Q: The target is a RimJ/RimL family protein N-acetyltransferase from Actinomycetes, possibly one domain of a longer protein. Its sequence is: MSVVGGRIGGGASGPAAGPKEEPPMLLRDVEPGDVDAYVRMRCDPVMMAELGGPAPREGIEAKVEKDAATTASGETWIKMIVPDAGRPAAVAGSVSLWSHDLDGPTISEIGWMVLPEYQGRGLGKRAVRAVLESARDTDQWGLIHAYPATTNAPSNGICRSLGFHFAGEQDLPFADRVLRVNHWTIDPRTDLA
The binder is a 63-residue minibinder, and the starting design, which serves as the first reference, reads: MKITVNLFLKKKNGKFTYVFIFKSKEGITIEEIPENDVSKQPEEIKRMIKYYDNYGIYPFKIE

Predicted structure:
């Protein structure tokens, strides 16, 4: 059973979508140097409130290093959202695409996180679209699943606007709690809007 | 009995090791599982490691 990490927090903190005049966005693979970005995303209790709670600060360096290796091999895609391609070290969030068999058959799952200061600018939608376009160009992923919390209107909006099919509402066991999520699916080769 | 599990990763001499911290009212137990020993672990431990590898999360209650 899988849970989407694509929380776009602070839903009422700014415009629903950022202006289109932003600098060119870049998606780049996670690198061992992305420790600060991981700390800001994974160790913050607000960012992680709907994802089982914050990770301990200890071990983040090792986790980033392991994630960078699995991304370099192509096994998992972990893309850092860089809002200005001219400043590749400035990270706004991440989009991940991975396969797992945590609760049954192997599935492909997509998740994303956008840091609060970058929310409301459309970066999440743009980044998810770019990852799905890349997935469309390979045979690696098949049907892709997303499980945003039912209360996460921005993430559910991204799924709807990009052509995901709604597969139902469900309770999802996740770590030490149960999350109420919407289940979305997309075949990027046929469904991407 | 409720047991809270915290999990993080460390690297030493080029090898990854999973560090489990089990907390209960009776105390704290720490177990280190080198990555090469993961396949030998009980299924619940392997499942927690899969969660951590995939999502970077660790809080887990065992009843």
């Amino acid at each position: 059973m899988s849970v989407v990490g694509g929380r776009i927090g602070g839903g009422a903190s700014g415009p629903a979508a950022g202006p289109k005049e932003e600098p060119p966005m870049l998606l780049r693979d996670v690198e061992p140097g992305d420790v600060d970005a991981y700390v800001r995303m994974r160790c913050d209790p607000v960012m992680m409130a709907e994802l089982g709670g914050p990770a301990p600060r200890e071990g983040i360096e090792a986790k980033v290093e392991k994630d960078a290796a699995t991304t370099a091999s192509g096994e998992t895609w972990i893309k850092m959202i860089v809002p200005d391609a001219g400043r590749p070290a400035a990270v706004a969030g991440s989009v991940s695409l991975w396969s797992h068999d945590l609760d049954g058959p192997t599935i492909s799952e997509i998740g994303w996180m956008v840091l609060p200061e970058y929310q409301g600018r459309g970066l999440g939608k743009r980044a998810v679209r770019a990852v799905l376009e890349s997935a469309r160009d390979t045979d690696q992923w098949g049907l892709i699943h997303a499980y945003p919390a039912t209360t996460n209107a921005p993430s559910n909006g991204i799924c709807r606007s990009l052509g995901f099919h709604f597969a139902g509402e469900q309770d999802l066991p996740f770590a030490d709690r149960v999350l109420r999520v919407n289940h979305w699916t997309i075949d990027p080769r046929t469904d991407l809007a | 009995m409720k047991i809270t599990v915290n999990l993080f990763l460390k690297k030493k001499n080029g090898k990854f090791t999973y560090v489990f911290i089990f907390k209960s009212k009776e105390g704290i137990t720490i177990e280190e599982i080198p990555e090469n020993d993961v396949s030998k672990q009980p299924e619940e431990i392997k499942r927690m490691i899969k969660y951590y590898d995939n999502y970077g999360i660790y809080p887990f209650k065992i009843e």
Where does the one sit on the other?

A: Two parts of the binder do most of the touching. Its first two strands lie against a target helix: binder Leu9, Lys11 and Phe16 meet target residues Ala62, Glu65 and Lys66, while Phe8 reaches Glu58 and Gly59 just before that helix. Its second helix, with the loop after it, covers target strand and loop residues including Trp98, His100, Leu102, Glu109 and Phe174. Everything said here about structure or binding is computed, and nothing has been measured.

Q: The first candidate carries the mutations Phe16→Glu and Tyr55→His. What do the old residues do?

A: Phe16, on strand 2, packs on the target's Ala62, Glu65 and Lys66. Tyr55, on helix 2, packs on Ser2, Trp98, Leu102, Glu109 and Phe174, and hydrogen-bonds to His100 and Glu109. The pair is predicted to destabilize the complex strongly, so the reference stays. Glu16 does gain a salt bridge with Lys66, but His55 keeps contact only with Trp98, and the binder shifts. Histidine's smaller ring probably covers less of this pocket, though the two mutations can't be separated.

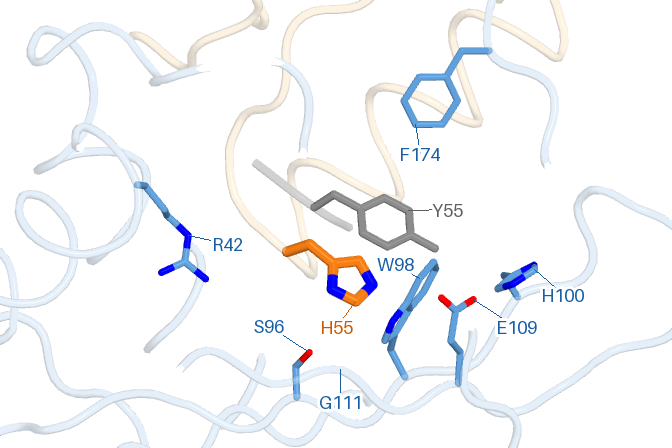
Tyr55→His near the target's Trp98, His100, Glu109 and Phe174, with the old side chain in gray, the new one in orange and target residues in blue. These views use one predicted model apiece and draw its polar contacts as dashes; the description keeps to bonds found in a majority of the models.

Q: Take the reference again, with Lys11→Glu and Tyr55→Glu.

A: Lys11, on strand 1, packs on the target's Glu65 and forms a salt bridge with it; Tyr55 has the contacts just described. This candidate is less likely to bind, by the model, and is dropped. Glu11 now sits near Glu65 with the same charge, while residue 55 keeps only a hydrogen bond from its backbone to Arg42. The likely reason is charge: an acid at 11 repels where a base attracted. How much each mutation costs is unknown.

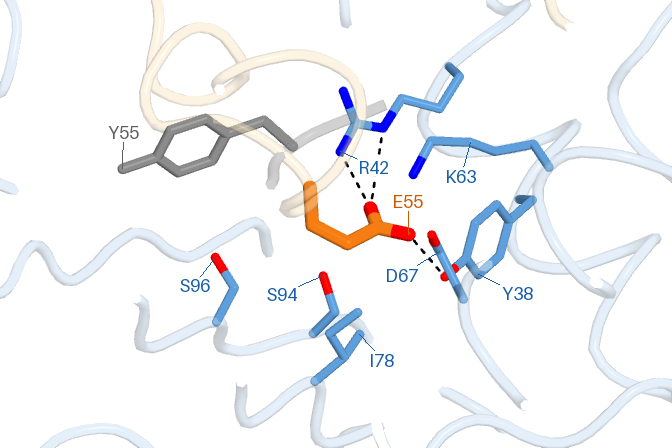
Tyr55→Glu, with the old binder laid onto the new pose, near the target's Arg42, Lys63 and Asp67.

Q: What about four mutations at once: Lys50→Gln, Tyr51→Phe, Asn54→Ile and Ile57→Val?

A: All four lie on helix 2 or the loop after it. Lys50 pairs with the target's Asp101 and packs on Leu102, Tyr51 packs on Leu102 and Phe174, Asn54 on Trp98, and Ile57 on Phe174 and Ala175. By the model, binding is about as likely as before, and the reference is kept. Gln50 still hydrogen-bonds to Asp101, and Ile54 adds His100 and Leu102, but binder Arg47 loses its links to Leu102 and Asp103. Gains and losses may roughly cancel.

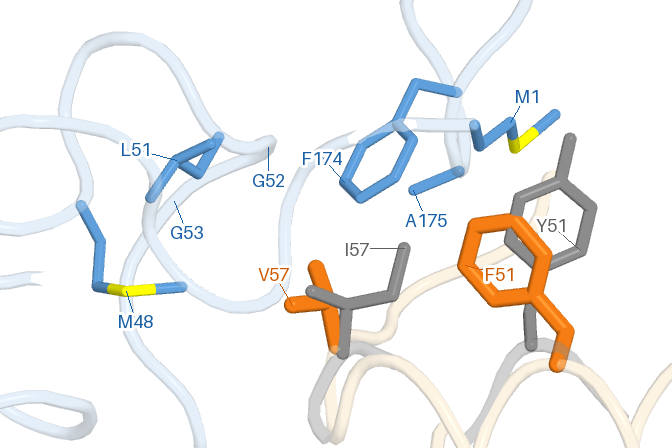
Tyr51→Phe and Ile57→Val near the target's Met48, Leu51, Phe174 and Ala175.

Q: Now Tyr58→Glu with Lys61→Tyr.

A: Tyr58, in the loop, packs on the target's Ala55 and Pro56; Lys61, on strand 4, packs on Asp176. No real change in stability is predicted, and the reference stands. Glu58 touches the same two residues, and Tyr61 hydrogen-bonds to Asp176 through its backbone. With the main contacts kept, a level result is unsurprising.

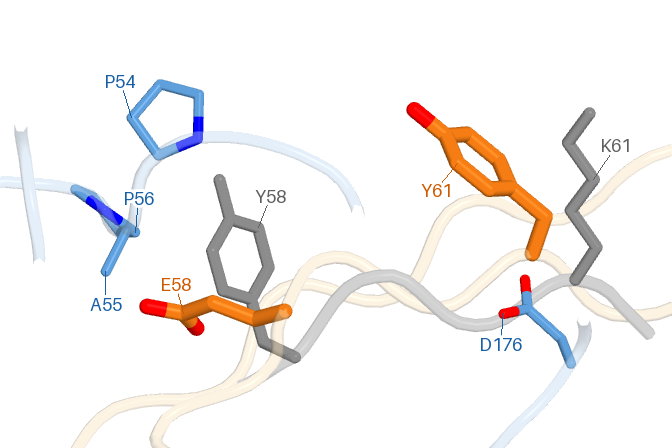
Tyr58→Glu and Lys61→Tyr near the target's Pro54, Ala55, Pro56 and Asp176.

Q: And Phe8→Ile, Arg47→Tyr, Gly56→Ala and Pro59→Glu together?

A: Phe8 packs on the target's Glu58 and Gly59. Arg47 hydrogen-bonds to the backbone of Leu102 and pairs with Asp103. Gly56 only grazes Arg42 and Ala55, and Pro59 shares a backbone hydrogen bond with Asp176. The model again sees little difference, so nothing is carried forward. Ile8 keeps Glu58, Ala56 settles on Arg42, Tyr47 has only fleeting contact, and Glu59 has none that lasts. Several contacts are lost without a predicted penalty, which the contacts alone don't explain.

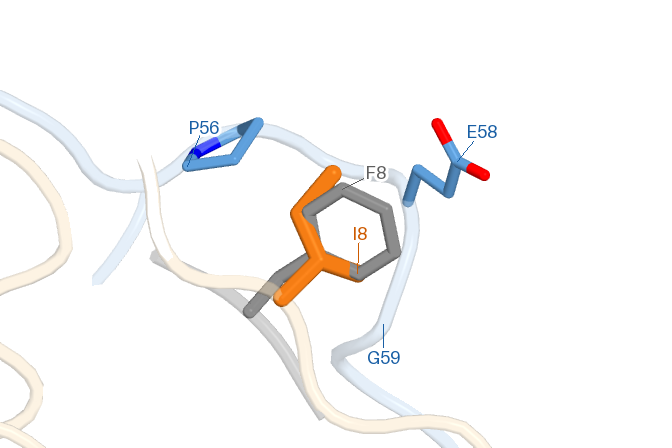
Phe8→Ile near the target's Pro56, Glu58 and Gly59.

Q: Next, Asp53→Tyr and Pro59→Ile.

A: Asp53, on helix 2, hydrogen-bonds to the target's Lys63 through its backbone, and Pro59 does the same with Asp176. The candidate is predicted to be about as stable as the reference, which remains in place. Tyr53 makes only loose contact around Lys63 and Lys66, while Ile59 packs on Gly52. Elsewhere, binder Glu35 picks up a salt bridge with Lys66, which may help offset the lost hydrogen bonds.

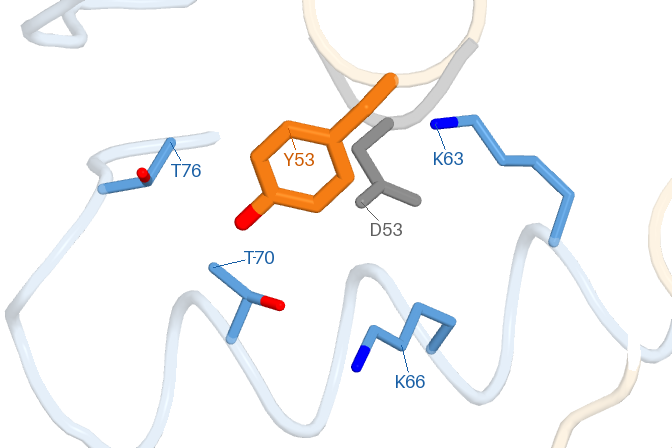
Asp53→Tyr near the target's Lys63, Lys66, Thr70 and Thr76.

Q: Then Glu35→Asp and Lys61→Glu.

A: Glu35, on helix 1, has no lasting contact with the target in the reference, and Lys61 packs on Asp176. Together the mutations are predicted to stabilize the complex, a plain improvement, so both are carried forward into a new reference. Asp35 forms a salt bridge with the target's Lys66, Glu61 hydrogen-bonds to Asp176 through its backbone, and Ile57 gains Leu51. The new pairing of opposite charges at Lys66 is a reasonable explanation, but the share due to each mutation is unknown.

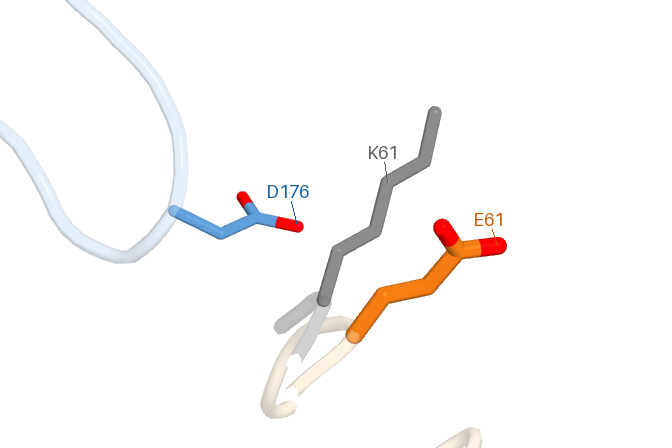
Lys61→Glu beside the target's Asp176.

Q: On that new reference, try Phe8→His and Tyr55→Ile.

A: Phe8 packs on the target's Glu58. Tyr55 now also touches Met1 and Val3, with a hydrogen bond to the backbone of Met1, besides its bonds to His100 and Glu109. With both replaced, the design is far less likely to bind, by the model, and the reference holds. The predicted placement is too uncertain for the new contacts to be read. Isoleucine is greasy but has no hydroxyl, so it can't replace tyrosine's side-chain hydrogen bonds; that may be part of the loss.

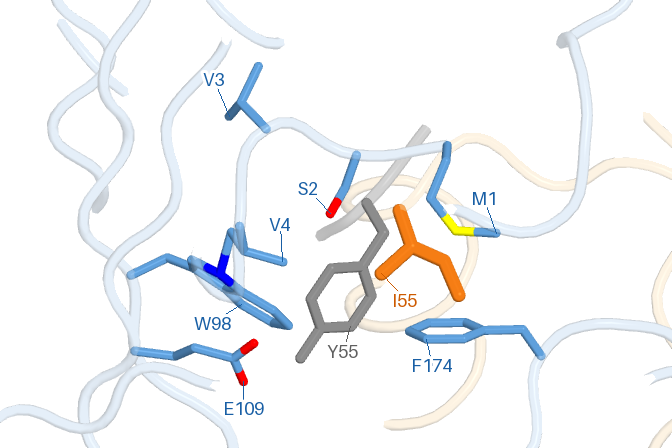
Tyr55→Ile near the target's Met1, Val3, Trp98, Glu109 and Phe174.

Q: Does Tyr55→His fare differently when it comes with Tyr58→Leu?

A: Tyr55 has the same broad set of contacts, and Tyr58 packs on the target's Pro54 and Pro56. This pairing is predicted to destabilize the complex, and it is set aside. His55 packs on Trp98 and hydrogen-bonds to Arg42 through its backbone, while Leu58 only brushes the loop from Gly52 to Pro56. Binder Tyr51 also loses Ala175. As in the first candidate, histidine probably fills less of the space that tyrosine fills, though Leu58 may contribute.

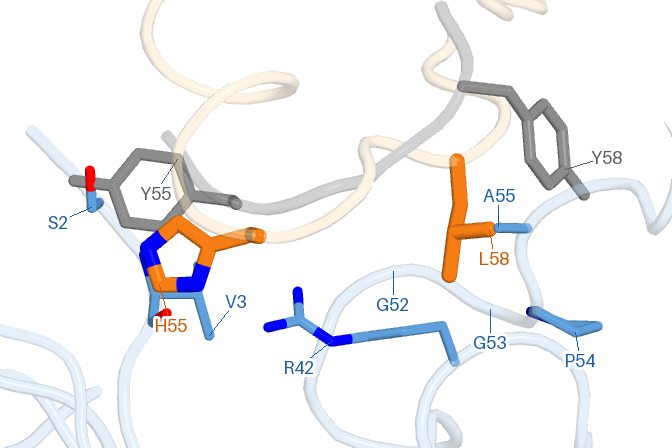
Tyr55→His and Tyr58→Leu near the target's Arg42, Gly52, Pro54 and Ala55.

Q: Here are four more: Phe8→Thr, Leu9→Trp, Asn54→Tyr and Tyr55→Ser.

A: Phe8 packs on the target's Glu58, Leu9 on Ala62 and Lys66, and Asn54 on Trp98, with Tyr55 as before. The model expects a much weaker complex, so the reference is unchanged. It can't place this binder reliably, which leaves no new contacts to interpret. Threonine and serine are much smaller than the aromatic residues they replace, so lost contact area is a plausible cause, but four mutations arrive together.

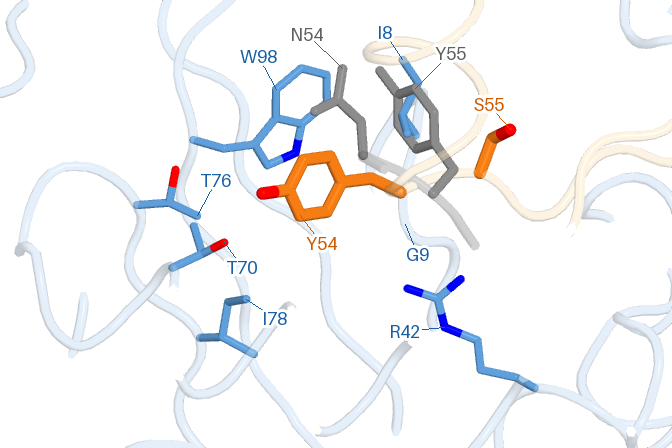
Tyr55→Ser and Asn54→Tyr near the target's Arg42, Thr76, Ile78 and Trp98.

Q: Consider Phe8→Glu, Leu9→Ile, Lys10→Arg and Glu61→Tyr.

A: Phe8 and Leu9 have the roles just given, Lys10 barely reaches the target's Ala62, and Glu61 hydrogen-bonds to Asp176 through its backbone. The group is predicted to be strongly destabilizing and isn't kept. Ile9 still packs on the helix, Arg10 changes little, and Tyr61 keeps the link to Asp176. Glu8, however, has only weak contact near Glu58. Like charges there are a likely problem, though not an isolated one.

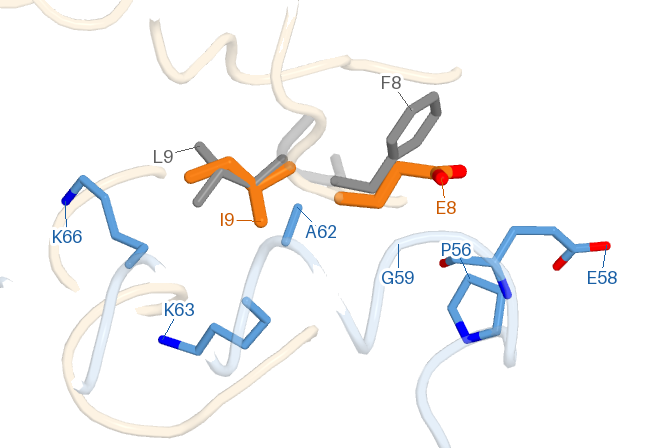
Leu9→Ile and Phe8→Glu near the target's Glu58, Ala62, Lys63 and Lys66.

Q: Now Phe8→Trp, Lys11→Phe, Asp35→Ala and Arg47→Ala.

A: Phe8 packs on the target's Glu58. The other three each hold a salt bridge: Lys11 with Glu65, Asp35 with Lys66, and Arg47 with Asp103. By the model this candidate is much less likely to bind, and the reference remains. Trp8 makes only passing contact, Phe11 packs on Ala62 and Glu65, and Ala35 and Ala47 touch nothing steadily. Losing three charge pairs at once may well explain the drop, but not which one matters most.

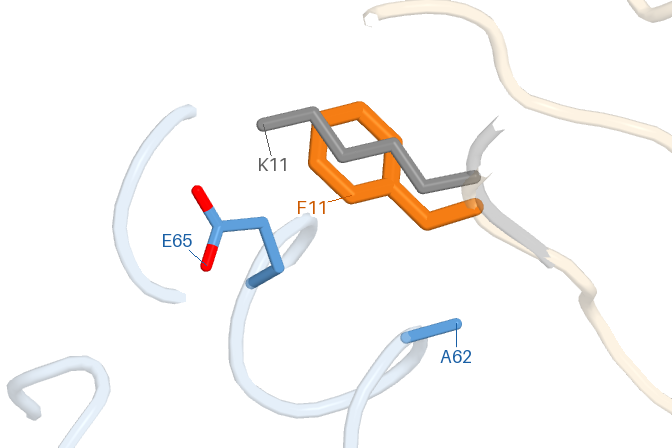
Lys11→Phe near the target's Ala62 and Glu65.

Q: Ile28→Thr, Pro42→Ser, Asn54→His and Ile57→Val come next.

A: Ile28 and Pro42 have no steady contact with the target. Asn54 packs on Trp98, and Ile57 on Leu51 and Phe174. The set is predicted to stabilize the complex, again plainly, and all four mutations enter the reference. His54 stays on Trp98, Val57 moves to Met48 and Ala55, and the binder shifts, costing Tyr51 its contacts with Phe174 and Ala175. An aromatic ring at 54 may suit Trp98, but the contacts don't clearly account for the gain.

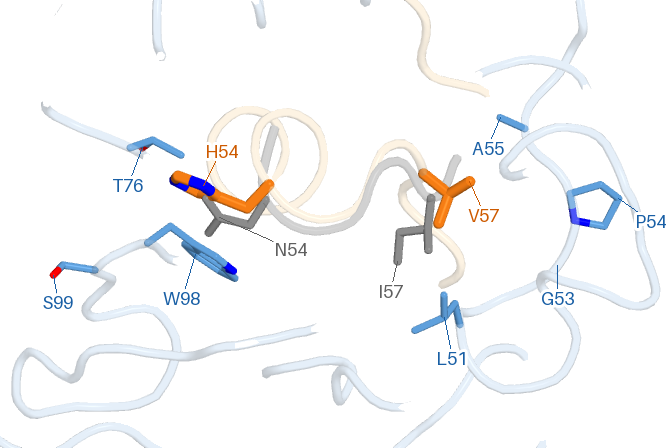
Ile57→Val and Asn54→His near the target's Leu51, Ala55, Trp98 and Ser99.

Q: From there, Tyr58→Ser and Pro59→Lys.

A: After that shift, Tyr58 has no steady contact with the target, and Pro59 packs on Gly52. The model predicts a further plain gain in stability, and both mutations are carried forward. Ser58 packs on Ala55, Lys59 only skims Gly52 and Arg177, and Tyr51 recovers Phe174 and Ala175, including a hydrogen bond to the backbone of Ala175. Small, polar serine may sit more easily at this edge than tyrosine, though the pair isn't separated.

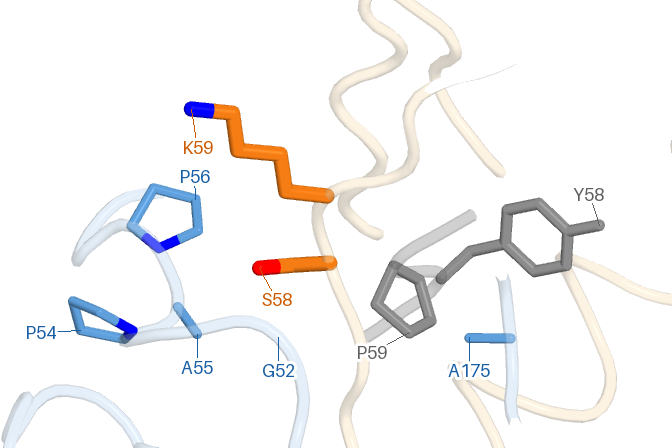
Pro59→Lys and Tyr58→Ser near the target's Gly52, Ala55, Pro56 and Ala175.

Q: With the reference updated, what follows from Tyr18→Arg and Tyr55→Ser?

A: Tyr18, on strand 2, hydrogen-bonds to the target's Lys66. Tyr55 keeps its wide packing, its side-chain bonds to Glu109 and the backbone of Met1, and a bond from its own backbone to Arg42. The two mutations are predicted to destabilize the complex severely, and neither is kept. Arg18 sits close to Lys66 with the same charge, and Ser55 keeps only Phe174 and the backbone bond to Arg42. Repulsion at 18 and lost bulk at 55 could both contribute.

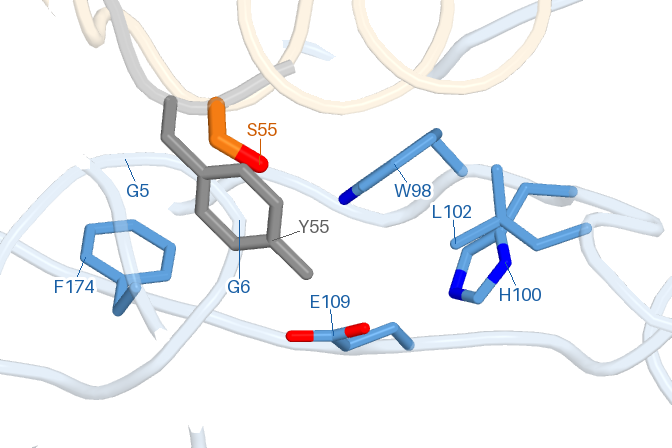
Tyr55→Ser near the target's Trp98, His100, Leu102, Glu109 and Phe174.

Q: Lys11→Gln with Tyr55→Gly?

A: Lys11 still pairs with the target's Glu65, and Tyr55 is as just described. The outcome is a less stable complex, by prediction, so the reference stays. Gln11 only grazes Ala62 and Glu65, and Gly55 has faint contact with Arg42, Leu51 and Phe174. Glycine has no side chain to replace what tyrosine provides, which probably matters, although the lost charge at 11 may count too.

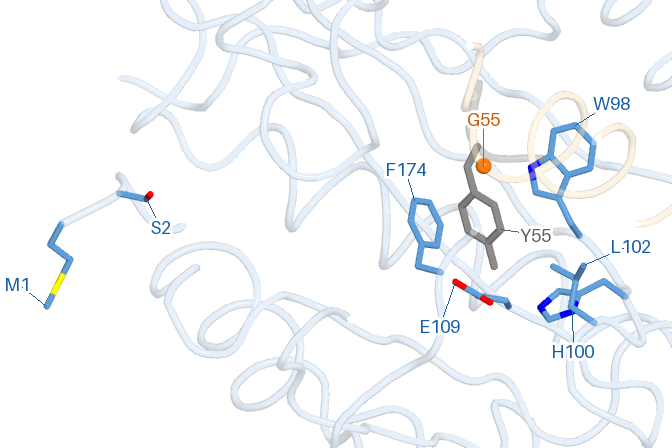
Tyr55→Gly near the target's Met1, Trp98, Glu109 and Phe174.

Q: And Lys10→Met with Lys11→Ile, leaving Tyr55 alone?

A: Lys10 barely touches the target's Ala62, and Lys11 holds its salt bridge with Glu65. The model finds binding about equally likely, and the reference is retained. Met10 adds little, while Ile11 packs on Ala62 and Glu65. That greasy contact may make up for the lost charge pair, even though Tyr55 loses Met1 and Ser2 in this model.

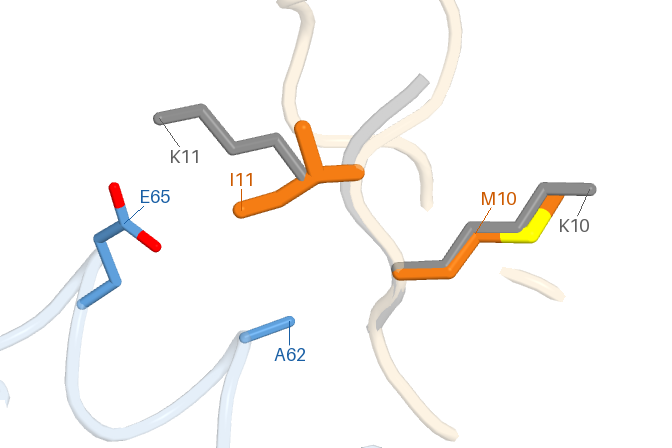
Lys11→Ile and Lys10→Met near the target's Ala62 and Glu65.

Q: What of Phe8→Lys, Phe16→Gln, Lys50→Leu and Tyr55→Leu?

A: Phe8 packs on the target's Glu58, Phe16 on Ala62, Glu65 and Lys66, and Lys50 pairs with Asp101, while Tyr55 is unchanged. The candidate is predicted to bind less well, and the reference stands. Lys8 gains a salt bridge with Glu58, and Gln16 a hydrogen bond to the backbone of Ala62. Leu50 packs on His100 and Leu102 but gives up the charge pair, and Leu55 keeps only Trp98 and Phe174. Leucine can't make tyrosine's side-chain hydrogen bonds, a likely part of the cost.

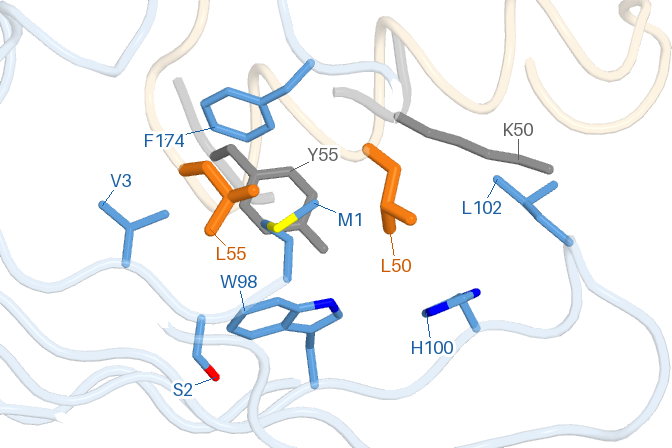
Tyr55→Leu and Lys50→Leu near the target's Met1, Trp98, His100, Leu102 and Phe174.

Q: Which design stands at the end, and how does it compare with the start?

A: It is the reference that came out of Tyr58→Ser and Pro59→Lys. It also carries Glu35→Asp, Lys61→Glu, Ile28→Thr, Pro42→Ser, Asn54→His and Ile57→Val, and it is predicted to be far more stable in complex than the starting design. Its sequence is: MKITVNLFLKKKNGKFTYVFIFKSKEGTTIEEIPDNDVSKQSEEIKRMIKYYDHYGVSKFEIE

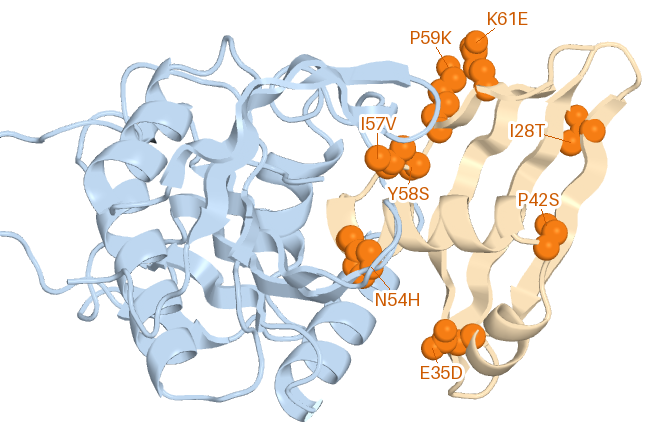
The whole final complex, with the target in pale blue, the binder in pale orange and the side chains that differ from the start as orange spheres.

Q: What, then, does this target want from a binder?

A: Above all, the predictions favor tyrosine at binder position 55, where a large aromatic ring with a hydroxyl meets Trp98, Glu109, Phe174 and the target's first residues. Histidine, glutamate, isoleucine, serine, glycine and leucine all come out worse there, though always alongside other mutations.

Against the target helix, the predictions favor keeping Phe8, Leu9 and Phe16. Isoleucine at 8 is tolerated in one mixture, while every other replacement at these three positions appears only in losing sets. Charge matters around them. An acid at 35 suits Lys66, whereas arginine at 18 falls in a losing pair. Lysine at 11 suits Glu65; isoleucine there is tolerated, but glutamate is best avoided. At 50, lysine or glutamine can reach Asp101, and leucine, seen only in a losing set, can't.

The edge is more forgiving. Histidine at 54, valine at 57, serine at 58, lysine at 59 and glutamate at 61 all arrive in improving sets, but none is tested alone, so each is a reasonable choice rather than a proven cause.